# A nanobody against a RelE/StbE family toxin

Covering exposed hydrophobic side chains is harder when charged ones lie among them, since a binder must displace water from the first kind while leaving the second solvated or paired. This site posed that problem, with leucines and phenylalanines set among arginines, glutamates and a lysine. The target was a type II toxin-antitoxin system mRNA interferase toxin of the RelE/StbE family, from the Parcubacteria group.

Target sequence: MMRIFEGPRFEKGLARIPRSVQAKLASLLEILRGDPFDVRLHTKPLEEPLRGFFSFRIARDWRVLFRFLDSQEILLLGVKHRKDIYR

Starting nanobody (VHH, 125 residues): QVQLQESGGGLVQAGGSLRLSCTTSGFTIDDELLSWFRQAPGEEREFVGEIYVPRGSTRYADSVKGRFTISRDNAKNTFYLQMNSLKTEDTAVYYCARFSWRSYHRGARRAYDPWGQGTQVTVSS

Backbone model:
Amino acid sequence: MMRIFEGPRFEKGLARIPRSVQAKLASLLEILRGDPFDVRLHTKPLEEPLRGFFSFRIARDWRVLFRFLDSQEILLLGVKHRKDIYR
Amino acid sequence: QVQLQESGGGLVQAGGSLRLSCTTSGFTIDDELLSWFRQAPGEEREFVGEIYVPRGSTRYADSVKGRFTISRDNAKNTFYLQMNSLKTEDTAVYYCARFSWRSYHRGARRAYDPWGQGTQVTVSS
């Protein structure tokens, strides 16, 4: 099982998303703990300049950015609506 | 208000060592993901390494792994890049940066804020 750490920008982002998205995220974090590459997450590795980072989806429109700290530890770095990622 | 400043660059012979420092102001490093980048003339900035300060967890680019080490001193709001076994291809301006995730598609500059001004490292043969 993965150990999940929440960075401060993830915590701030979490406070700004709708409660329904927060509830879905809670379910997805349990899936992430079991297998970060579970098909339900739609995890993708990011390319330059964010090589080494990953994202997973909450529904179609929300993204969580994360990074592995080691083989058993994940750092959650942010959550945003896909339209806000480029702002 | 929020600033990073690198120091410790200079000229060093191949095989030598150098330690860079990055001092922060306007925020504490205690909860941050902090990174070193470098840029050689005519090249894009490239990732060198990072530290997640709460855990002390580090990661490095393949080109420097085993030679470079990142550490921190929270009391001084400073983190470091220890560079050993330096090679001429390590010659570059070195930058420190804080991860902020403003945009992950448009270049490292948008994913990191702030950046330091850079410090020159020159490795002679």
């Amino acid at each position: 099982m993965m150990r999940i750490f929440e960075g401060p920008r993830f915590e701030k982002g979490l406070a700004r998303i709708p409660r329904s998205v927060q509830a879905k995220l809670a379910s997805l974090l349990e899936i992430l703990r079991g297998d970060p590459f579970d098909v339900r997450l739609h995890t993708k590795p990011l390319e330059e300049p964010l090589r080494g980072f990953f994202s997973f989806r909450i529904a179609r429109d929300w993204r969580v950015l994360f990074r592995f700290l080691d083989s058993q530890e994940i750092l959650l770095l942010g959550v945003k609506h896909r339209k806000d990622i480029y702002r | 208000q929020v600033q990073l400043q690198e120091s410790g660059g200079g000229l060093v012979q191949a095989g030598g060592s150098l330690r860079l420092s990055c001092t922060t102001s306007g925020f504490t490093i205690d909860d941050e993901l902090l990174s070193w980048f470098r840029q050689a003339p005519g090249e894009e900035r490239e990732f060198v390494g990072e530290i997640y300060v709460p855990r002390g967890s580090t990661r490095y680019a393949d080109s420097v792994k085993g030679r470079f080490t990142i550490s921190r001193d929270n009391a001084k709001n400073t983190f470091y890049l220890q560079m050993n076994s330096l090679k001429t291809e390590d010659t570059a301006v070195y930058y420190c940066a804080r991860f902020s995730w403003r945009s992950y598609h448009r270049g490292a500059r948008r994913a990191y804020d702030p950046w330091g001004q850079g410090t020159q490292v020159t490795v002679s043969s």

Every structure and binding outcome here was computed, and nothing was measured. Numbering is sequential along each chain and follows no antibody scheme. Each variant was built on and compared with the template, the best nanobody up to that point.

## CDR2 on the target's strands, with mutations in CDR3

For binding to the target, R55->Y with H105->Y was predicted to be detrimental. In the template, binder R55 lay against target F5 and formed a salt bridge with E73, despite the nearby positive charge of target R3. Binder H105 only grazed target P49. The variant could not be placed reliably. Losing the salt bridge may have mattered, but neither mutation was tested alone.

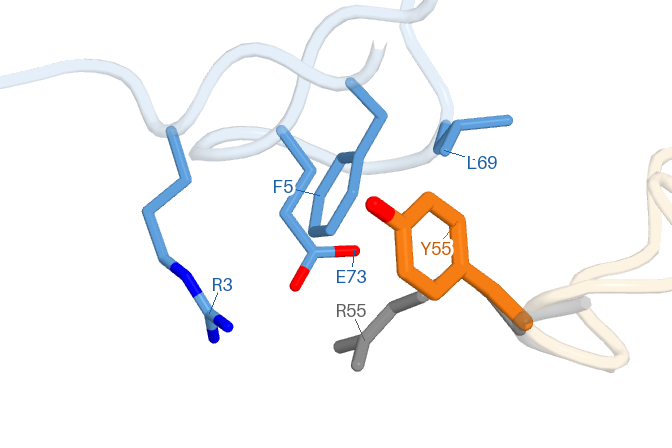
R55->Y overlaid on the template's pose near target R3, F5, L69 and E73, with the old side chain gray, the new one orange and target residues blue. These views use one predicted model apiece and draw its polar contacts as dashes; the text goes by what most predictions agree on, which may be fewer bonds.

Y52->L with R98->E likely disfavored complex formation. Binder Y52 had rested on target L69 and L75, while binder R98, in CDR3, sat near the like charge of target R9. Reversing that charge looked reasonable on paper, yet the prediction settled on no dependable pose, and the effects of the two mutations could not be separated.

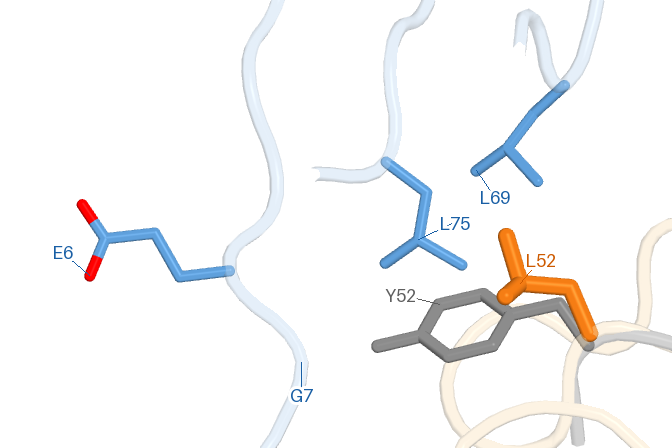
Y52->L overlaid on the template's pose, with target E6, G7, L69 and L75.

Y52->H was modeled alone, and it appeared to impair binding. The docking again became uncertain. Histidine is smaller and more polar than tyrosine, so it probably made a poorer cover for target L69 and L75.

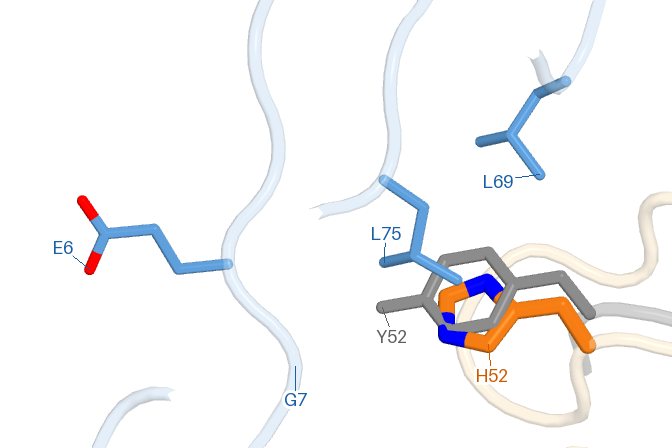
Y52->H beside target E6, G7, L69 and L75.

By the model's reckoning, the variant with R59->Y, S103->M and H105->L was a weaker binder than the template. Binder R59 had leaned on target R67, despite their like charges, and hydrogen-bonded to the backbone of target F68. Binder S103 had no lasting contact, and H105 had very little. With no trustworthy pose for these more hydrophobic replacements, the cause stayed unresolved.

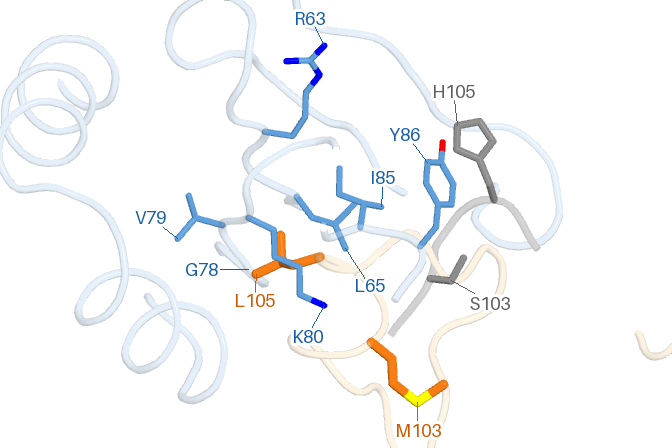
H105->L and S103->M overlaid on the template's pose, near target R63, L65, K80, I85 and Y86.

## CDR3 and the surface around target L65

Scoring F99->D with W101->N suggested poorer binding. Binder F99 had covered target F53, L65 and L77, and binder W101 had lain across target L65 and G78 through K80. No convincing complex emerged. An aspartate would be costly to bury among those nonpolar side chains, a plausible explanation, although its effect was not isolated.

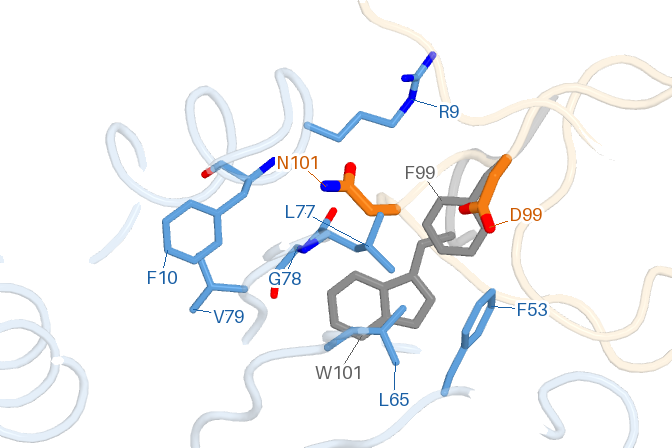
W101->N and F99->D overlaid on the template's pose, near target R9, F53, L65, L77 and G78.

With Y104->W and R106->P, predicted binding improved greatly relative to the template. Binder Y104 had touched only target I85, whereas W104 also reached R63, V64, L65, G78 and K80. Binder P106 met target L46, where the arginine had had no steady partner. The whole pose shifted: among other changes, binder L33 gained target F53 and binder Y52 traded target L69 for L77. The larger indole probably filled the surface better, and proline may have stiffened the loop. Both mutations were carried forward.

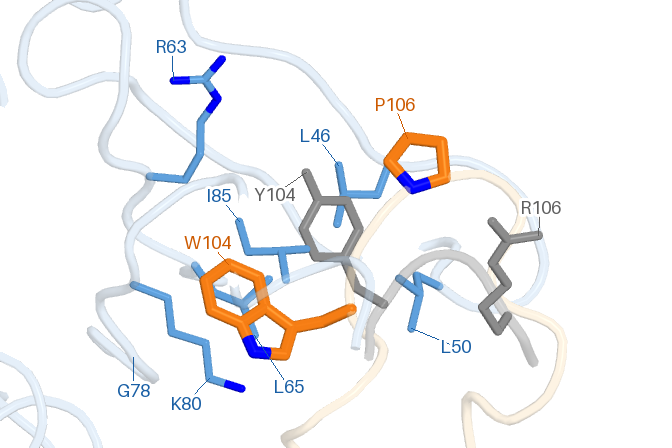
Y104->W and R106->P among target L46, L50, R63, L65, G78, K80 and I85.

The combination of W101->G, H105->G and G107->A was computed to be beneficial for binding. In the shifted template, binder W101 lay on target R9 and L77. Glycine gave up that packing but kept the backbone hydrogen bond to target K80. Binder G105 only brushed target I85 and Y86, where histidine had packed, and binder position 107 remained without a steady contact. Elsewhere, binder L33, E50 and Y52 regained packing with target L77, R67 and L69 respectively, while contacts with target P8 were lost. Trimming the loop may have let the nanobody settle better. All three mutations entered the template.

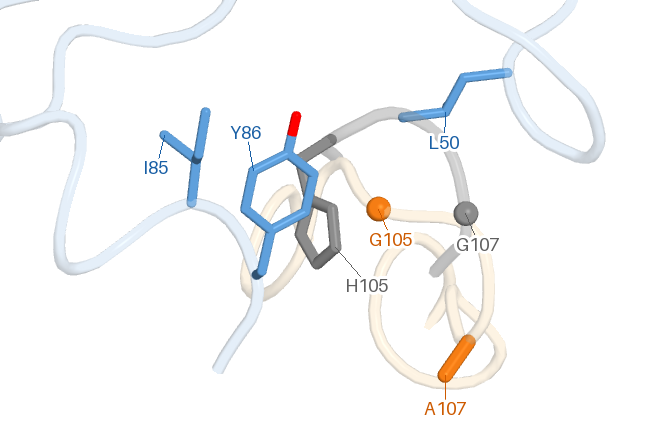
H105->G and G107->A near target L50, I85 and Y86.

## Polar positions near target R67, Y86 and R9

R59->N likely favored complex formation. Binder R59 had pressed against target R67, bringing two positive charges together. The short, neutral asparagine instead hydrogen-bonded to the backbone of target F68. Exchanging a repulsion for a polar contact plausibly explained the gain, and N59 was kept.

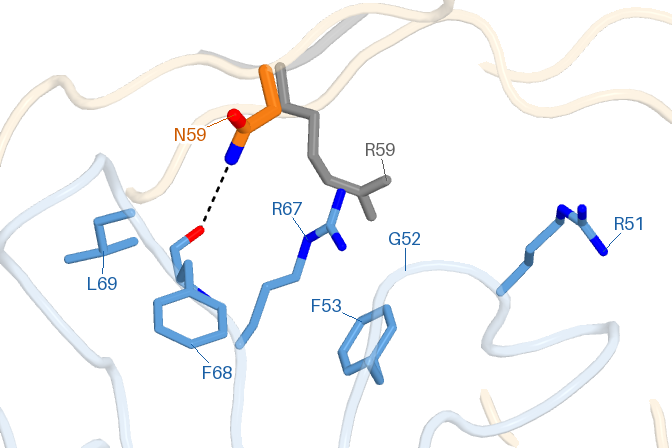
R59->N with target F53, R67, F68 and L69.

When S103->D was modeled, it appeared to leave binding essentially unaffected. The serine's hydrogen bond to the backbone of target I85 gave way to packing against Y86. Binder A107 gained a backbone hydrogen bond with target E48, while binder W104 lost touch with target L50. These changes may have offset each other, and the template retained S103.

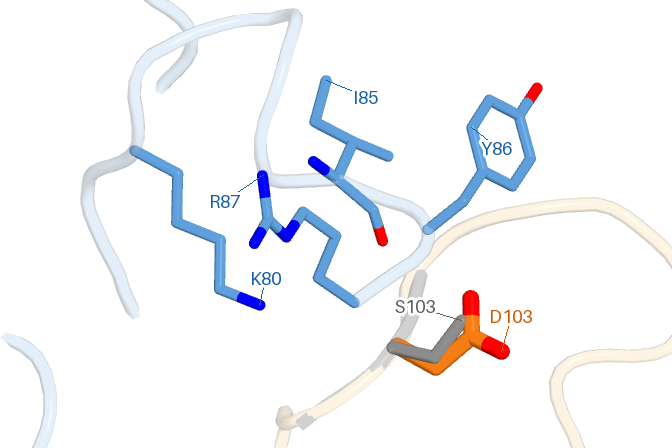
S103->D beside target K80, I85, Y86 and R87.

The model judged the R98->Y variant a much weaker binder than the template. Tyrosine removed the like charge near target R9, and it both hydrogen-bonded to that residue and lay against it. These contacts did not explain the loss. Relieving an apparent repulsion was evidently no guarantee of a better prediction.

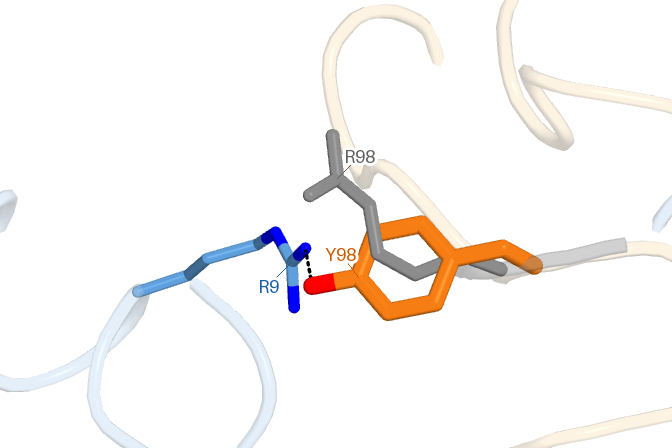
R98->Y next to target R9.

## CDR1 and CDR2 along the strands

Scoring E32->M with L33->V pointed to much poorer binding. Binder E32 had formed a salt bridge with target R9, and binder L33 had nestled against target F53 and L77. The variant found no reliable pose. Methionine cannot pair with a charge and valine has less reach than leucine, so either mutation or both could have been responsible.

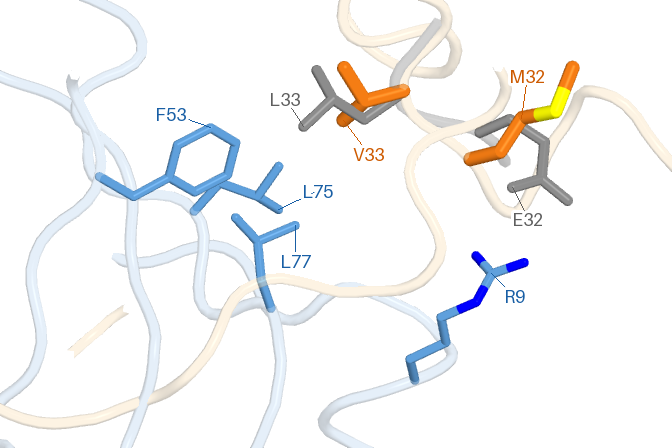
L33->V and E32->M overlaid on the template's pose, with target R9, F53, L75 and L77.

With S57->V, predicted binding deteriorated relative to the template. Both serine and valine contacted target L69, but in the variant binder N59 lost its hydrogen bond to target F68. The branched side chain may have disturbed that neighboring bond while finding no new partner of its own.

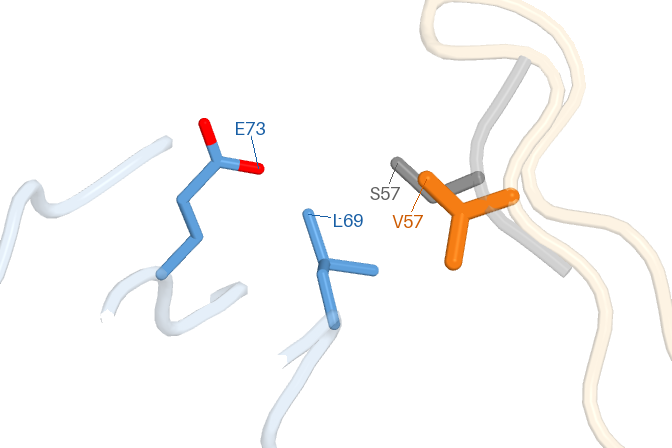
S57->V beside target L69 and E73.

Together, N59->F, R98->Q and P106->L were predicted to be strongly detrimental to binding. Binder F59 rested on target R67 but lacked the hydrogen bond to F68. Binder Q98 hardly reached target R9, and binder L106 only skimmed target P49 and Y86, where proline had packed against Y86. Binder F99 and W104 also both lost target L50. The losses were widespread and could not be assigned to one mutation.

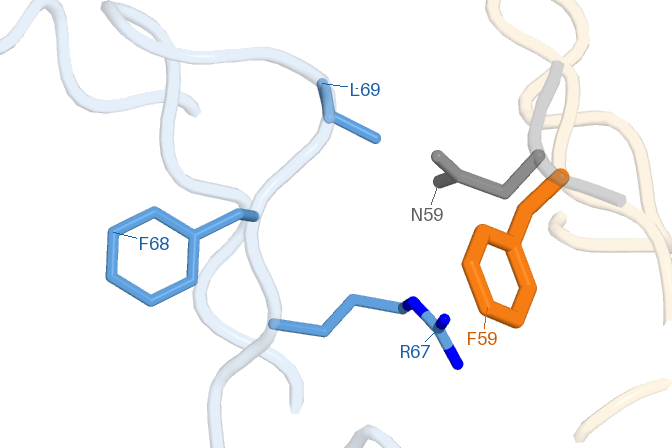
N59->F with target R67, F68 and L69.

## CDR3 between target L50 and K80

W104->F likely disfavored complex formation by a wide margin. Phenylalanine kept many of the tryptophan's contacts, including the backbone hydrogen bond with target I85, but no longer reached target L50, V64 or G78. Binder F99 also lost target L50, and binder G101 lost its bond to target K80, although binder S103 gained target Y86. The smaller ring seemed unable to span this surface and keep the surrounding loop seated.

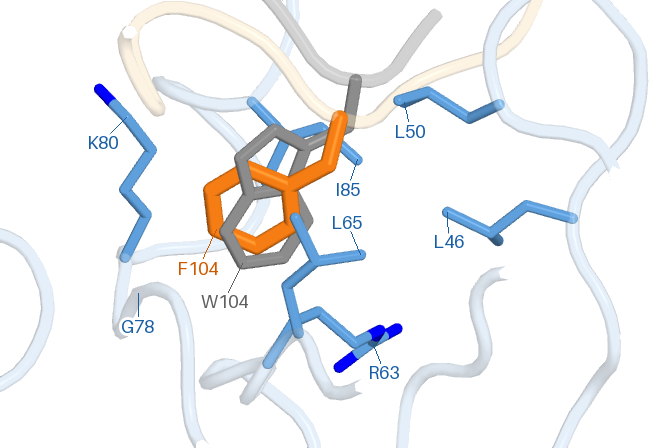
W104->F among target L46, L50, R63, L65, G78, K80 and I85.

S100->Q, W104->Y and P106->W were modeled together and appeared to impair binding severely. In the template, the backbone of binder S100 bonded to target R9, binder W104 spread from target L50 to I85, and binder P106 sat on target Y86. The variant's placement was too uncertain to interpret. The result was consistent with a preference for tryptophan at binder position 104, though the other mutations may have contributed.

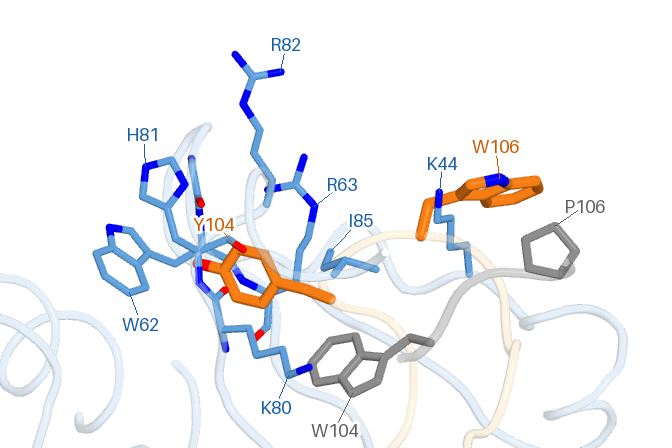
W104->Y and P106->W overlaid on the template's pose, near target K44, W62, R63, K80 and I85.

With G101->Q and Y112->F, computed binding deteriorated sharply. Binder Q101 kept the bond to target K80 and added packing on target R9 and a hydrogen bond to its backbone, while binder F99 lost its packing on that arginine and S100 lost its hydrogen bond to it. Binder F112 kept target L50 and added F53. Glutamine may have displaced its neighbors from target R9, but a cost from removing the tyrosine hydroxyl could not be excluded.

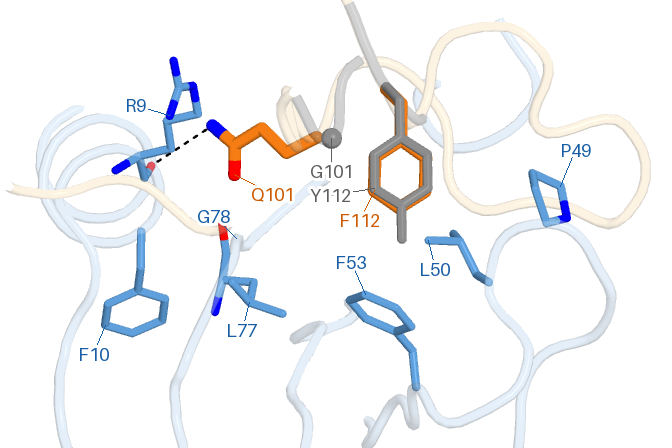
G101->Q and Y112->F with target R9, L50, F53, L77 and G78.

## The whole interface

The best design was the template reached with R59->N, which also carried W101->G, Y104->W, H105->G, R106->P and G107->A. It was predicted to bind far better than the start, with a confidently modeled interface.

Final sequence: QVQLQESGGGLVQAGGSLRLSCTTSGFTIDDELLSWFRQAPGEEREFVGEIYVPRGSTNYADSVKGRFTISRDNAKNTFYLQMNSLKTEDTAVYYCARFSGRSWGPAARRAYDPWGQGTQVTVSS

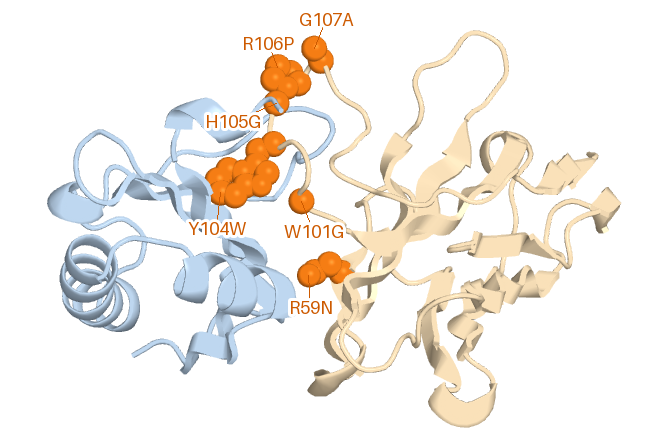
The final complex, with the target pale blue, the binder pale orange and side chains that differ from the start as orange spheres.

The predictions favored an interface built on two aromatic residues in CDR3: a tryptophan at 104 spanning target L50, R63 to L65, G78 to K80 and I85, and a phenylalanine at 99 over target F53, L65 and L77. Around them, the preferred loop had glycines at 101 and 105 and proline at 106, all introduced in combinations, and used its backbone to bond with target R9, K80 and I85.

Outside CDR3, the favored binder covered target hydrophobic residues with L33 and Y52 and offered the target's F68 backbone a small neutral amide at 59. Binder E32, E50 and R55 paired with target R9, R67 and E73 respectively.

Single mutations argued against phenylalanine at binder position 104, histidine at 52, valine at 57 and tyrosine at 98, where arginine remained preferred despite the nearby like charge. Combined mutations suggested, less firmly, avoiding a charge at 99, glutamine at 101 and the loss of the salt bridges made by binder E32 and R55.